# Antibody Fv variants against the Dickeya chrysanthemi proteinase inhibitor

Target, the proteinase inhibitor: SSLRLPSAAELSGQWVLSGAEQHCDIRLNTDVLDGTTWKLAGDTACLQKLLPEAPVGWRPTPDGLTLTQADGSAVAFFSRNRDRYEHKLVDGSVRTLKKKA

Starting Fv, with heavy (HC) and light (LC) chains each numbered sequentially: VH: QVQLQQSGPRLVRPSQTLSLTCAISGDSGSKRYRVWSWIRQSPSRGLEWLGRTMYYKSWYNDYAVSVKSRITVNPDTSRNQFTLQLNSVTPEDTALYYCARDGNNYATVYFDAFDYWGQGTLVTVSS VL: QSALTQPASVSGSPGQSITISCTGTSSDAGRLKLVNWYQQHPDKAPKVLLYETFVRRSGVSSRFSGSKSGNTASLTISGLQAEDQADYHCSSYASDNILVFGGGTKLTVL

Structure prediction before any mutation:
């Protein structure tokens, strides 16, 4: 099957987190944060405008990717939809992750 | 260290309202965006998620389709607890009821694993 | 009536490996997404083993592992021990705002 767990290397690089009229640059690094998670770099103040908390880590999943806190707990799961990843909040708003070209 | 303590009646007559309370302790370092669920278990249906309550700028509730017309889950922040009310019960509502914390620390349309569970309350609906 | 299908029972001898499957439906609403696995001993609440399909909860033995292929998730227990005798449940979200559980699997250690 082509539906396999992508590697951290495949997903690593420069990404943009978007929502409403805000855009936050982030980098998904291949440095290990904790056994199953990798380091994320980004502007904490920007990220806190778009998510309930600023993530510091990430991990790939078969159906998307998860941004995490330092202890590996989830901040936001983003479901893959073709070339973009979407996180839906309970108020109906959407956050989008897309890798930079 | 997080503990969920349940209370409520064990016998409810058909057509009445089933009411259960889940008291939360030990969650002092938790995030303000916790998600709290009720789940029940019976031999015929197994585990069945019933509904949740969560806060993000406002309180939101989601309910399973099978009970949506009869269920209410309410937070009670002043007592650090949340409640289940299930109206118009029938014998098919006989089950072991659990409250549980979702592993998510934010209010989203998704679910994570339930990392803390109450002790369970066996509720019998019988005439 | 569960949207997720698990075998009703599985058995194995100490030291063996066993696998418990969890299969969604073919519909888009029944497709497996974030799969969780729980262990439940008699008279106790379920306990998380794995979340997000294969991530072990802190403190869970590496004898427990998870995988997914197509619309079937699997829990594998290697080096089976008597203490592993329990009910095992999977869950997945079915659609936005809706969670479903499998019917459960009773594991007997012979």
């Amino acid at each position: 099957s082509s539906l396999r767990l992508p590697s951290a290397a495949e997903l690593s690089g420069q990404w943009v987190l978007s929502g409403a009229e805000q855009h936050c640059d982030i980098r998904l690094n291949t440095d290990v944060l904790d056994g199953t998670t990798w380091k994320l770099a980004g502007d904490t103040a920007c990220l806190q405008k778009l998510l309930p908390e600023a993530p510091v880590g990430w991990r790939p999943t078969p159906d998307g990717l998860t941004l995490t806190q330092a202890d590996g707990s989830a901040v936001a799961f983003f479901s893959r939809n073709r070339d973009r990843y979407e996180h839906k909040l309970v108020d109906g708003s959407v956050r989008t992750l897309k890798k930079k070209a | 260290q997080v503990q969920l303590q349940q209370s409520g009646p064990r016998l409810v007559r058909p057509s009445q309202t089933l009411s259960l309370t889940c008291a939360i302790s030990g969650d002092s370092g938790s995030k303000r965006y916790r998600v709290w669920s009720w789940i029940r278990q019976s031999p015929s249906r197994g585990l069945e998620w019933l509904g949740r309550t969560m806060y993000y700028k406002s309180w939101y509730n989601d309910y399973a389709v099978s009970v949506k017309s009869r269920i209410t889950v309410n937070p009670d922040t002043s007592r650090n607890q949340f409640t289940l009310q299930l109206n118009s019960v029938t014998p098919e509502d006989t089950a072991l009821y659990y409250c549980a914390r979702d592993g998510n620390n934010y209010a989203t349309v998704y679910f994570d694993a339930f990392d803390y569970w109450g002790q369970g309350t066996l509720v019998t609906v019988s005439s | 009536q569960s949207a997720l299908t698990q075998p009703a029972s599985v058995s194995g001898s100490p030291g063996q490996s066993i696998t418990i499957s969890c299969t969604g439906t073919s519909s888009d609403a029944g497709r497996l997404k974030l799969v969780n696995w729980y262990q439940q001993h008699p008279d106790k609440a379920p306990k998380v083993l794995l979340y997000e399909t294969f991530v072990r909860r802190s403190g869970v033995s590496s004898r427990f592992s998870g995988s997914k292929s197509g619309n079937t998730a699997s829990l594998t227990i290697s080096g089976l021990q008597a203490e592993d005798q329990a009910d095992y449940h999977c869950s997945s979200y079915a659609s936005d705002n809706i969670l479903v559980f499998g019917g459960g699997t009773k594991l007997t250690v012979l």

All structures and binding changes here were computed, and none was checked by measurement.

## HC K31Y

HC K31, in CDR-H1, only grazed target loop residues E53 and Q69. With tyrosine there, the design was predicted to probably underperform the starting Fv, which remained the current lead. The ring found no steady contact, and HC Y33 left target P52. Lysine may have better suited the nearby acidic residue.

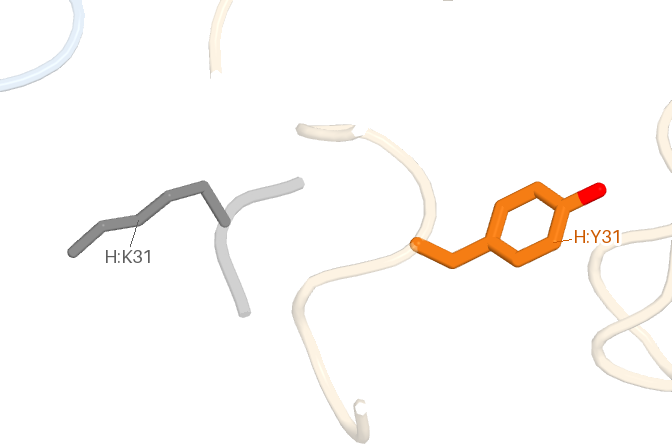
HC K31Y, with the old binder overlaid on the new pose: old side chain gray, new orange, and no target residue (otherwise blue) near enough to draw. Throughout, dashed lines are the polar contacts of just the one model drawn; some don't hold up in repeat predictions, and the text doesn't count them.

## HC Y33L + HC Y106A + LC L99E

HC Y33 (CDR-H1) and HC Y106 (CDR-H3) both rested on target P52, the latter also on V75. LC L99 (CDR-L3) had no stable contact. Predicted affinity probably fell, so the set was dropped. HC L33 met target P52 and E53, and HC A106 kept V75, but HC Y110 lost target F77 and E86, a possible cause.

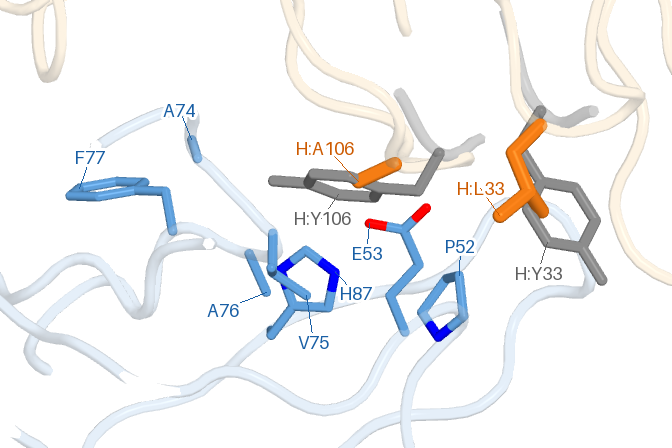
HC Y106A + HC Y33L near target P52, E53 and V75.

## HC N105A + HC Y106G + LC D96G

In CDR-H3, HC N105 brushed target A74 and HC Y106 covered P52 and V75, while LC D96 (CDR-L3) had no steady partner. The computed call was better, making this the current lead. HC A105 took over target V75, HC G106 hardly reached P52, and LC K33 and LC V55 gained target F77 and R59, respectively. A slimmer loop may have seated better, though no mutation was tested alone.

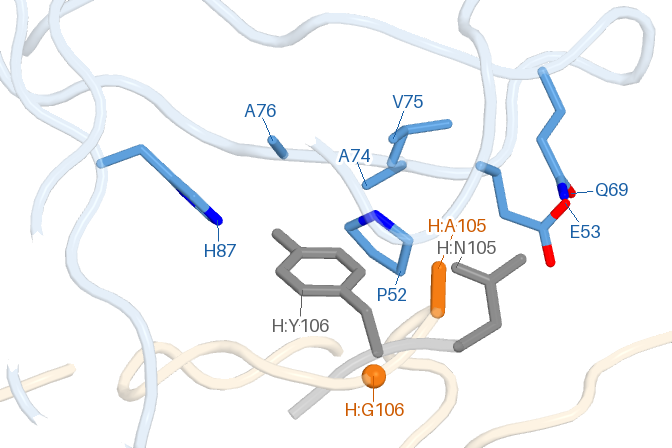
HC Y106G + HC N105A near target P52, A74 and V75.

## HC T108I

HC T108, in CDR-H3, lay along a target strand, touching H87 and hydrogen-bonding to the K88 backbone. Edited to isoleucine, the binder was expected to bind far less strongly, and the current lead stood. HC I108 contacted target V90 instead, while HC M54 and HC Y56 lost it. Isoleucine has no hydroxyl to offer the backbone, and its bulk probably displaced those neighbors.

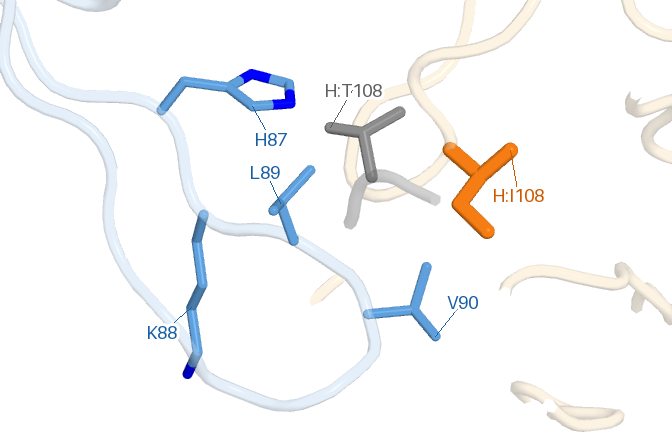
HC T108I beside target H87, K88, L89 and V90.

## HC A107L

HC A107, in CDR-H3, touched target P52 and shared a backbone hydrogen bond with target V90. The leucine version tracked the current lead closely in the prediction and was not kept. Both interactions persisted, suggesting that the extra carbons added little.

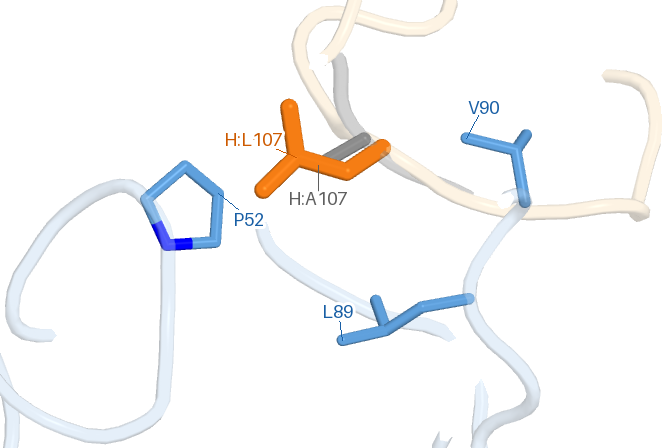
HC A107L beside target P52, L89 and V90.

## HC A107G

Glycine removed the methyl group from that same alanine beside target P52. Modelled affinity rose slightly, and this became the current lead. HC G107 retained the backbone bond to target V90, while HC Y56 picked up P52. Since leucine had been tolerated, backbone freedom seemed a likelier explanation than relief of crowding.

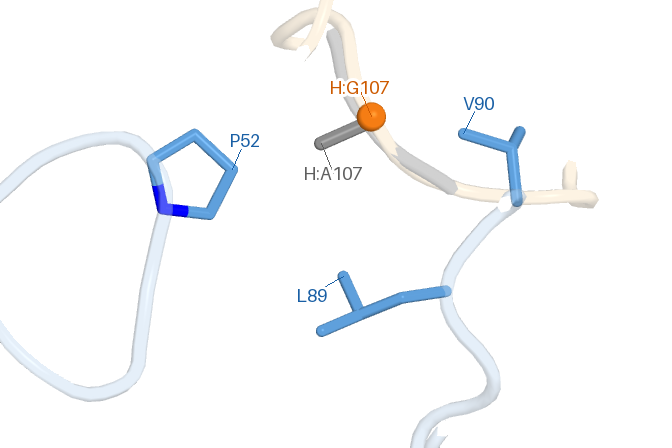
HC A107G beside target P52, L89 and V90.

## HC T108S

In the current lead, HC T108 only skimmed target H87 through V90. The predicted call for serine was slightly better, and it was carried forward. Its contacts stayed light, but HC V109 gained target L89. Given the isoleucine result, a small polar residue probably fitted best against this strand.

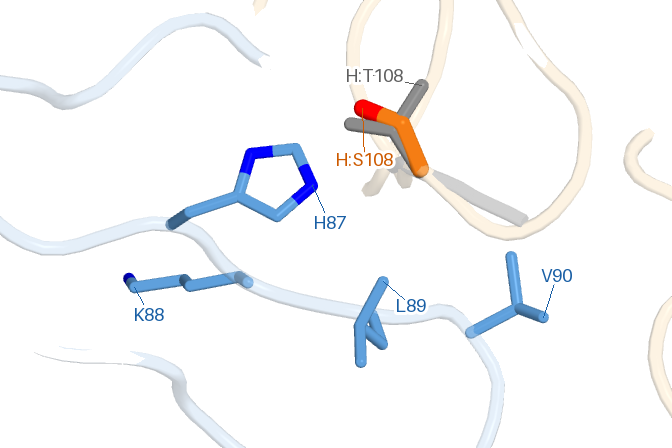
HC T108S beside target H87, K88, L89 and V90.

## HC W59I + LC K33Y + LC L34A

In CDR-L1, LC K33 and LC L34 both leaned on target strand residue F77, and the lysine hydrogen-bonded to S79. HC W59 (CDR-H2) made no lasting contact. The edited binder was predicted to bind far less strongly and was discarded. Its placement was too uncertain to read contacts from. Disrupted packing around target F77 or loss of a structural tryptophan could have been responsible.

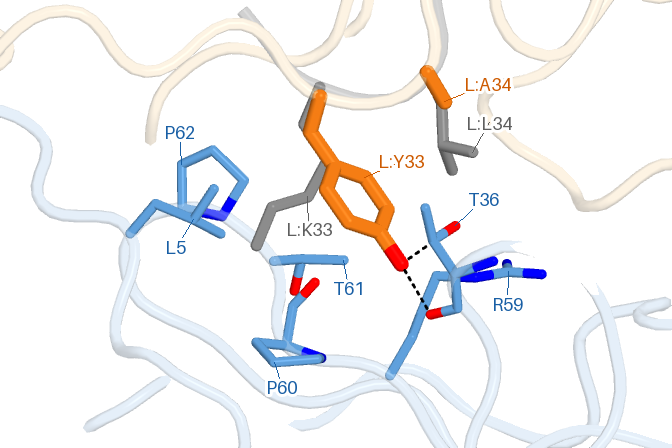
LC K33Y + LC L34A, with the old binder overlaid on the new pose, near target L5, R59 and P62.

## HC V109I

HC V109, in CDR-H3, paired its backbone with target K88 and lay against K88, L89 and V90. With isoleucine included, the design was expected to match the current lead, so valine stayed. HC I109 preserved all those contacts, plausibly because both β-branched residues suit an extended backbone.

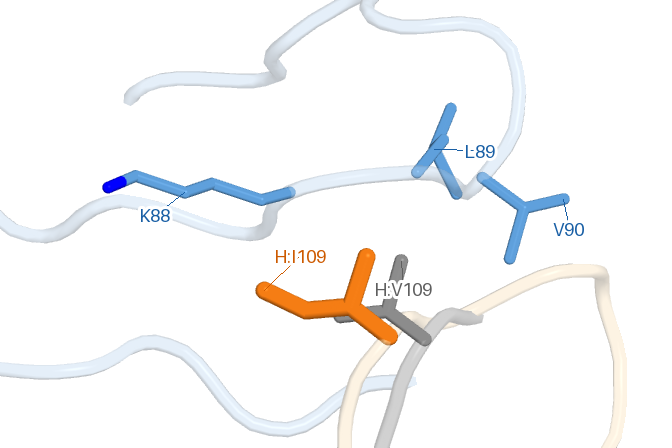
HC V109I against target K88, L89 and V90.

## HC M54L + HC S108T + HC V109P

HC M54 (CDR-H2) touched target V90, HC S108 skimmed H87 through V90, and HC V109 bonded to the K88 backbone. Computed affinity fell sharply, leaving the current lead in place. HC L54 scarcely reached target V90, HC T108 met P52 and H87, and HC P109 touched K88 and L89 without the backbone bond. Proline lacks an amide hydrogen, making it the likeliest culprit, though it was not isolated.

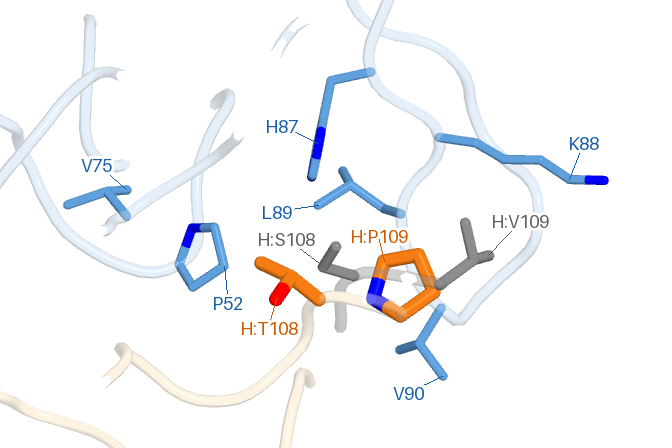
HC V109P + HC S108T near target P52, H87, K88 and L89.

## HC G107A + HC S108T + LC F54S

HC G107 bonded to the target V90 backbone, HC S108 sat loosely nearby, and LC F54 (CDR-L2) covered target loop residues L5 and P62. The computed call was no real difference, and nothing was kept. HC A107 regained target P52 and HC T108 its bond to K88, while LC S54 made no steady contact. The phenyl ring appeared dispensable in this combination, but the contacts did not explain the tie.

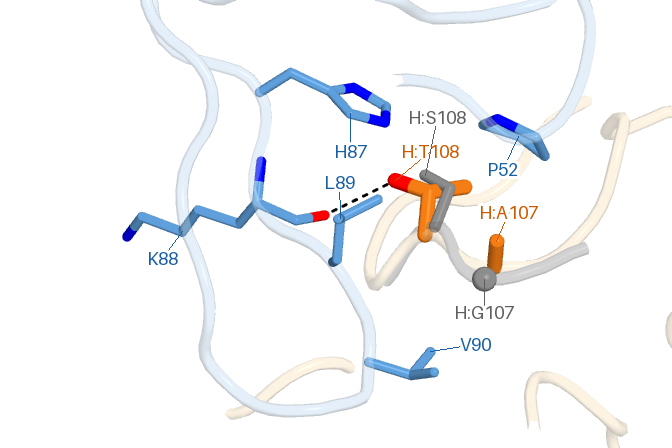
HC G107A + HC S108T near target P52, H87, K88 and V90.

## HC G107A + HC D115A + LC N97Y

HC G107 held its backbone bond to target V90, whereas HC D115 (CDR-H3) and LC N97 (CDR-L3) had no steady target partners. This binder was predicted to bind less strongly and was set aside. HC A107 added target P52 and LC Y97 reached K88, so the new contacts did not explain the decline. HC D115 may have supported the loop's shape.

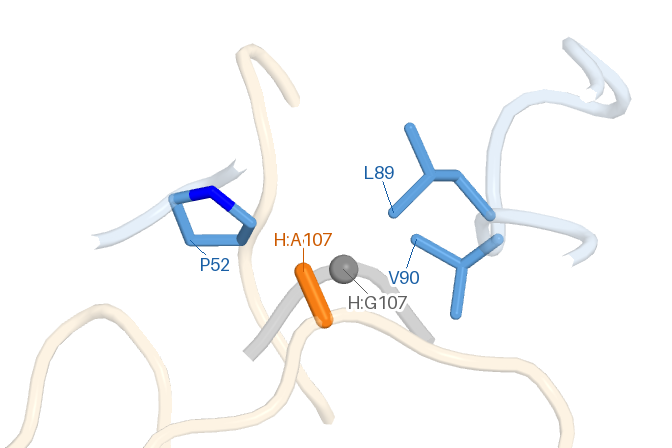
HC G107A beside target P52, L89 and V90.

## HC K31R + HC V109L + LC E52Q

HC K31 now touched target E53 and Q69 and bonded to the A74 backbone, and HC V109 lay along K88 through V90. LC E52 (CDR-L2) formed a salt bridge with target R59 and a hydrogen bond with T66. The design was expected to underperform the current lead and was dropped. HC R31 added a salt bridge to target E53 and bonds to Q69 and S73, and HC L109 kept valine's contacts. LC Q52 hydrogen-bonded to target R59 and T66 but lost the charge pairing, which may have outweighed the gains.

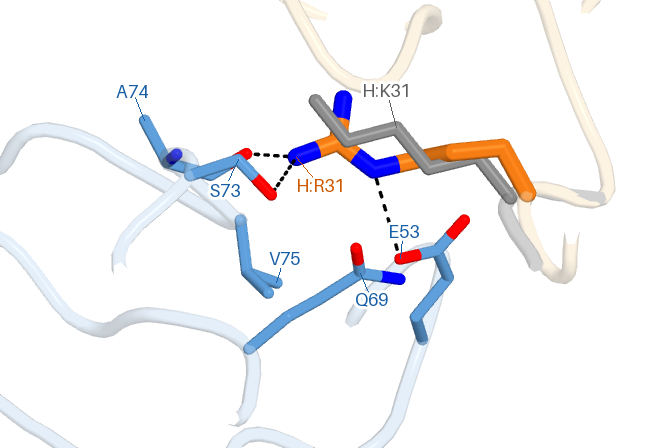
HC K31R near target E53, Q69, S73 and A74.

## HC Y33L + HC M54L + HC D112E

HC Y33 rested on target P52 and HC M54 on V90, while HC D112 (CDR-H3) just reached A74. Predicted affinity rose, and this became the current lead. HC L33 had no steady contact, HC L54 kept target V90, and HC E112 settled against A74. HC R32 also gained a salt bridge to target E53, and HC Y110 regained its bond to the E86 backbone. Glutamate's longer reach may have helped, but the credit belonged to the set.

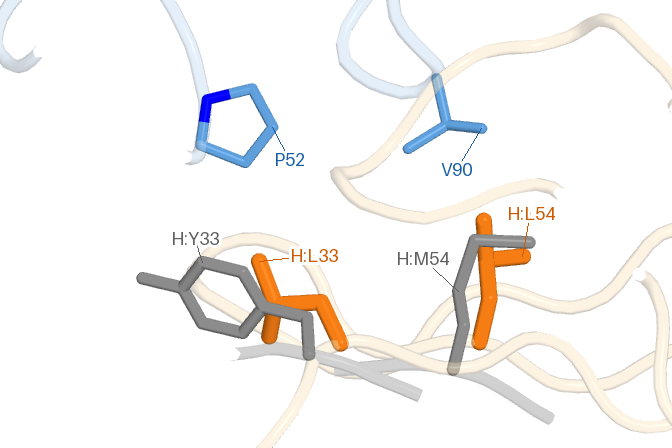
HC M54L + HC Y33L near target P52 and V90.

## HC A105M

HC A105 by now made only glancing contact with target V75. The predicted call for methionine was about the same, so alanine stayed. HC M105 reached target P52 and V75, but HC R32 lost its salt bridge to E53, perhaps cancelling the benefit.

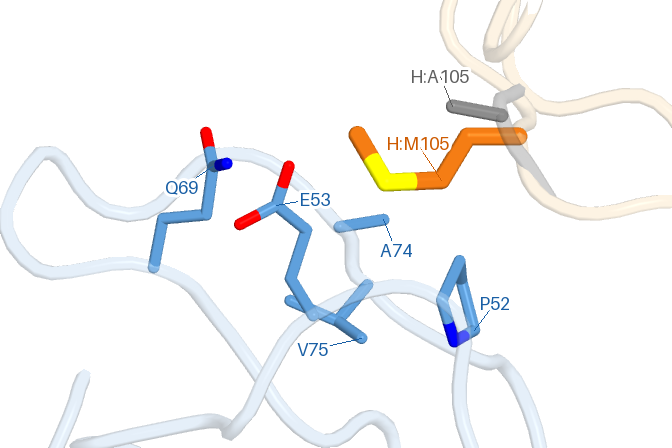
HC A105M near target P52, E53 and V75.

## HC Y110V

HC Y110, in CDR-H3, nestled against target strand residues F77 and H87 and hydrogen-bonded to the E86 backbone. With valine, the binder was expected to bind far less strongly, and tyrosine was retained. HC V110 made no stable contact, and HC V109 lost its backbone bond to target K88. Valine was probably too short to anchor this stretch of the loop.

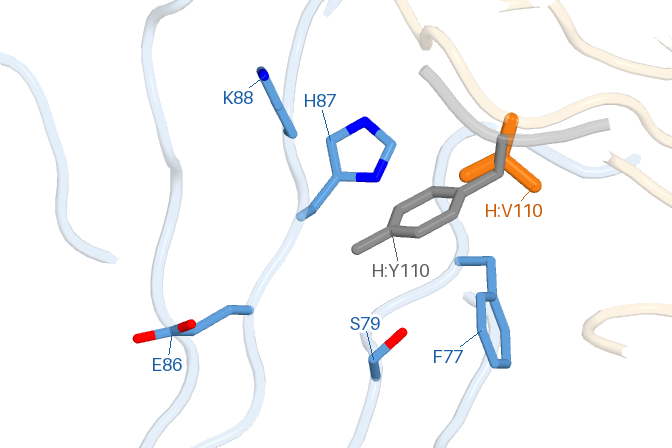
HC Y110V near target F77, E86, H87 and K88.

## The resulting Fv and what the target wants

The best design carried HC Y33L + M54L + N105A + Y106G + A107G + T108S + D112E with LC D96G, and was predicted to bind far better than the starting Fv.

Its sequence: VH: QVQLQQSGPRLVRPSQTLSLTCAISGDSGSKRLRVWSWIRQSPSRGLEWLGRTLYYKSWYNDYAVSVKSRITVNPDTSRNQFTLQLNSVTPEDTALYYCARDGNAGGSVYFEAFDYWGQGTLVTVSS VL: QSALTQPASVSGSPGQSITISCTGTSSDAGRLKLVNWYQQHPDKAPKVLLYETFVRRSGVSSRFSGSKSGNTASLTISGLQAEDQADYHCSSYASGNILVFGGGTKLTVL

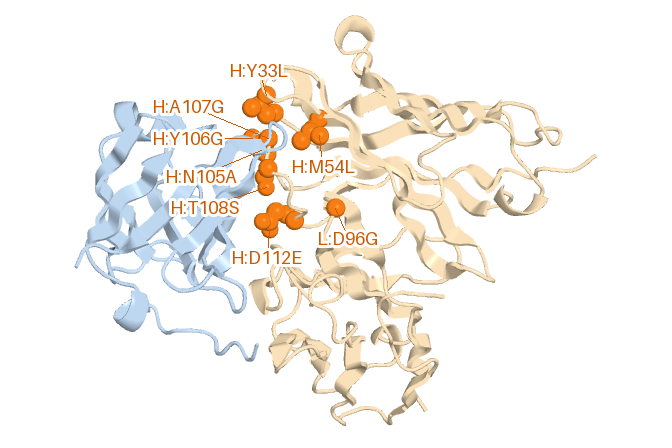
The whole final complex, target pale blue and binder pale orange, with side chains that differ from the start as orange spheres.

The predictions favored a CDR-H3 running along target H87 through V90, held by backbone hydrogen bonds from HC 107 and HC 109. That meant valine or isoleucine at HC 109 and tyrosine at HC 110 against target F77 and H87. Glycine at HC 107 and serine at HC 108 each had a slight edge, and small residues at HC 105 and HC 106 did well as part of a set.

Around that core, the favored models kept hydrophobic HC L54, Y56 and Y60 on target V90, LC L34 on target F77, and acidic LC E52 opposite target R59, although none was tested alone.

The predictions argued against isoleucine at HC 108 and valine at HC 110. From combined mutations only, they also cautioned against proline at HC 109, neutralizing LC E52, and disturbing LC K33 and LC L34. Extra hydrophobic bulk at HC 105 or HC 107 brought no predicted gain.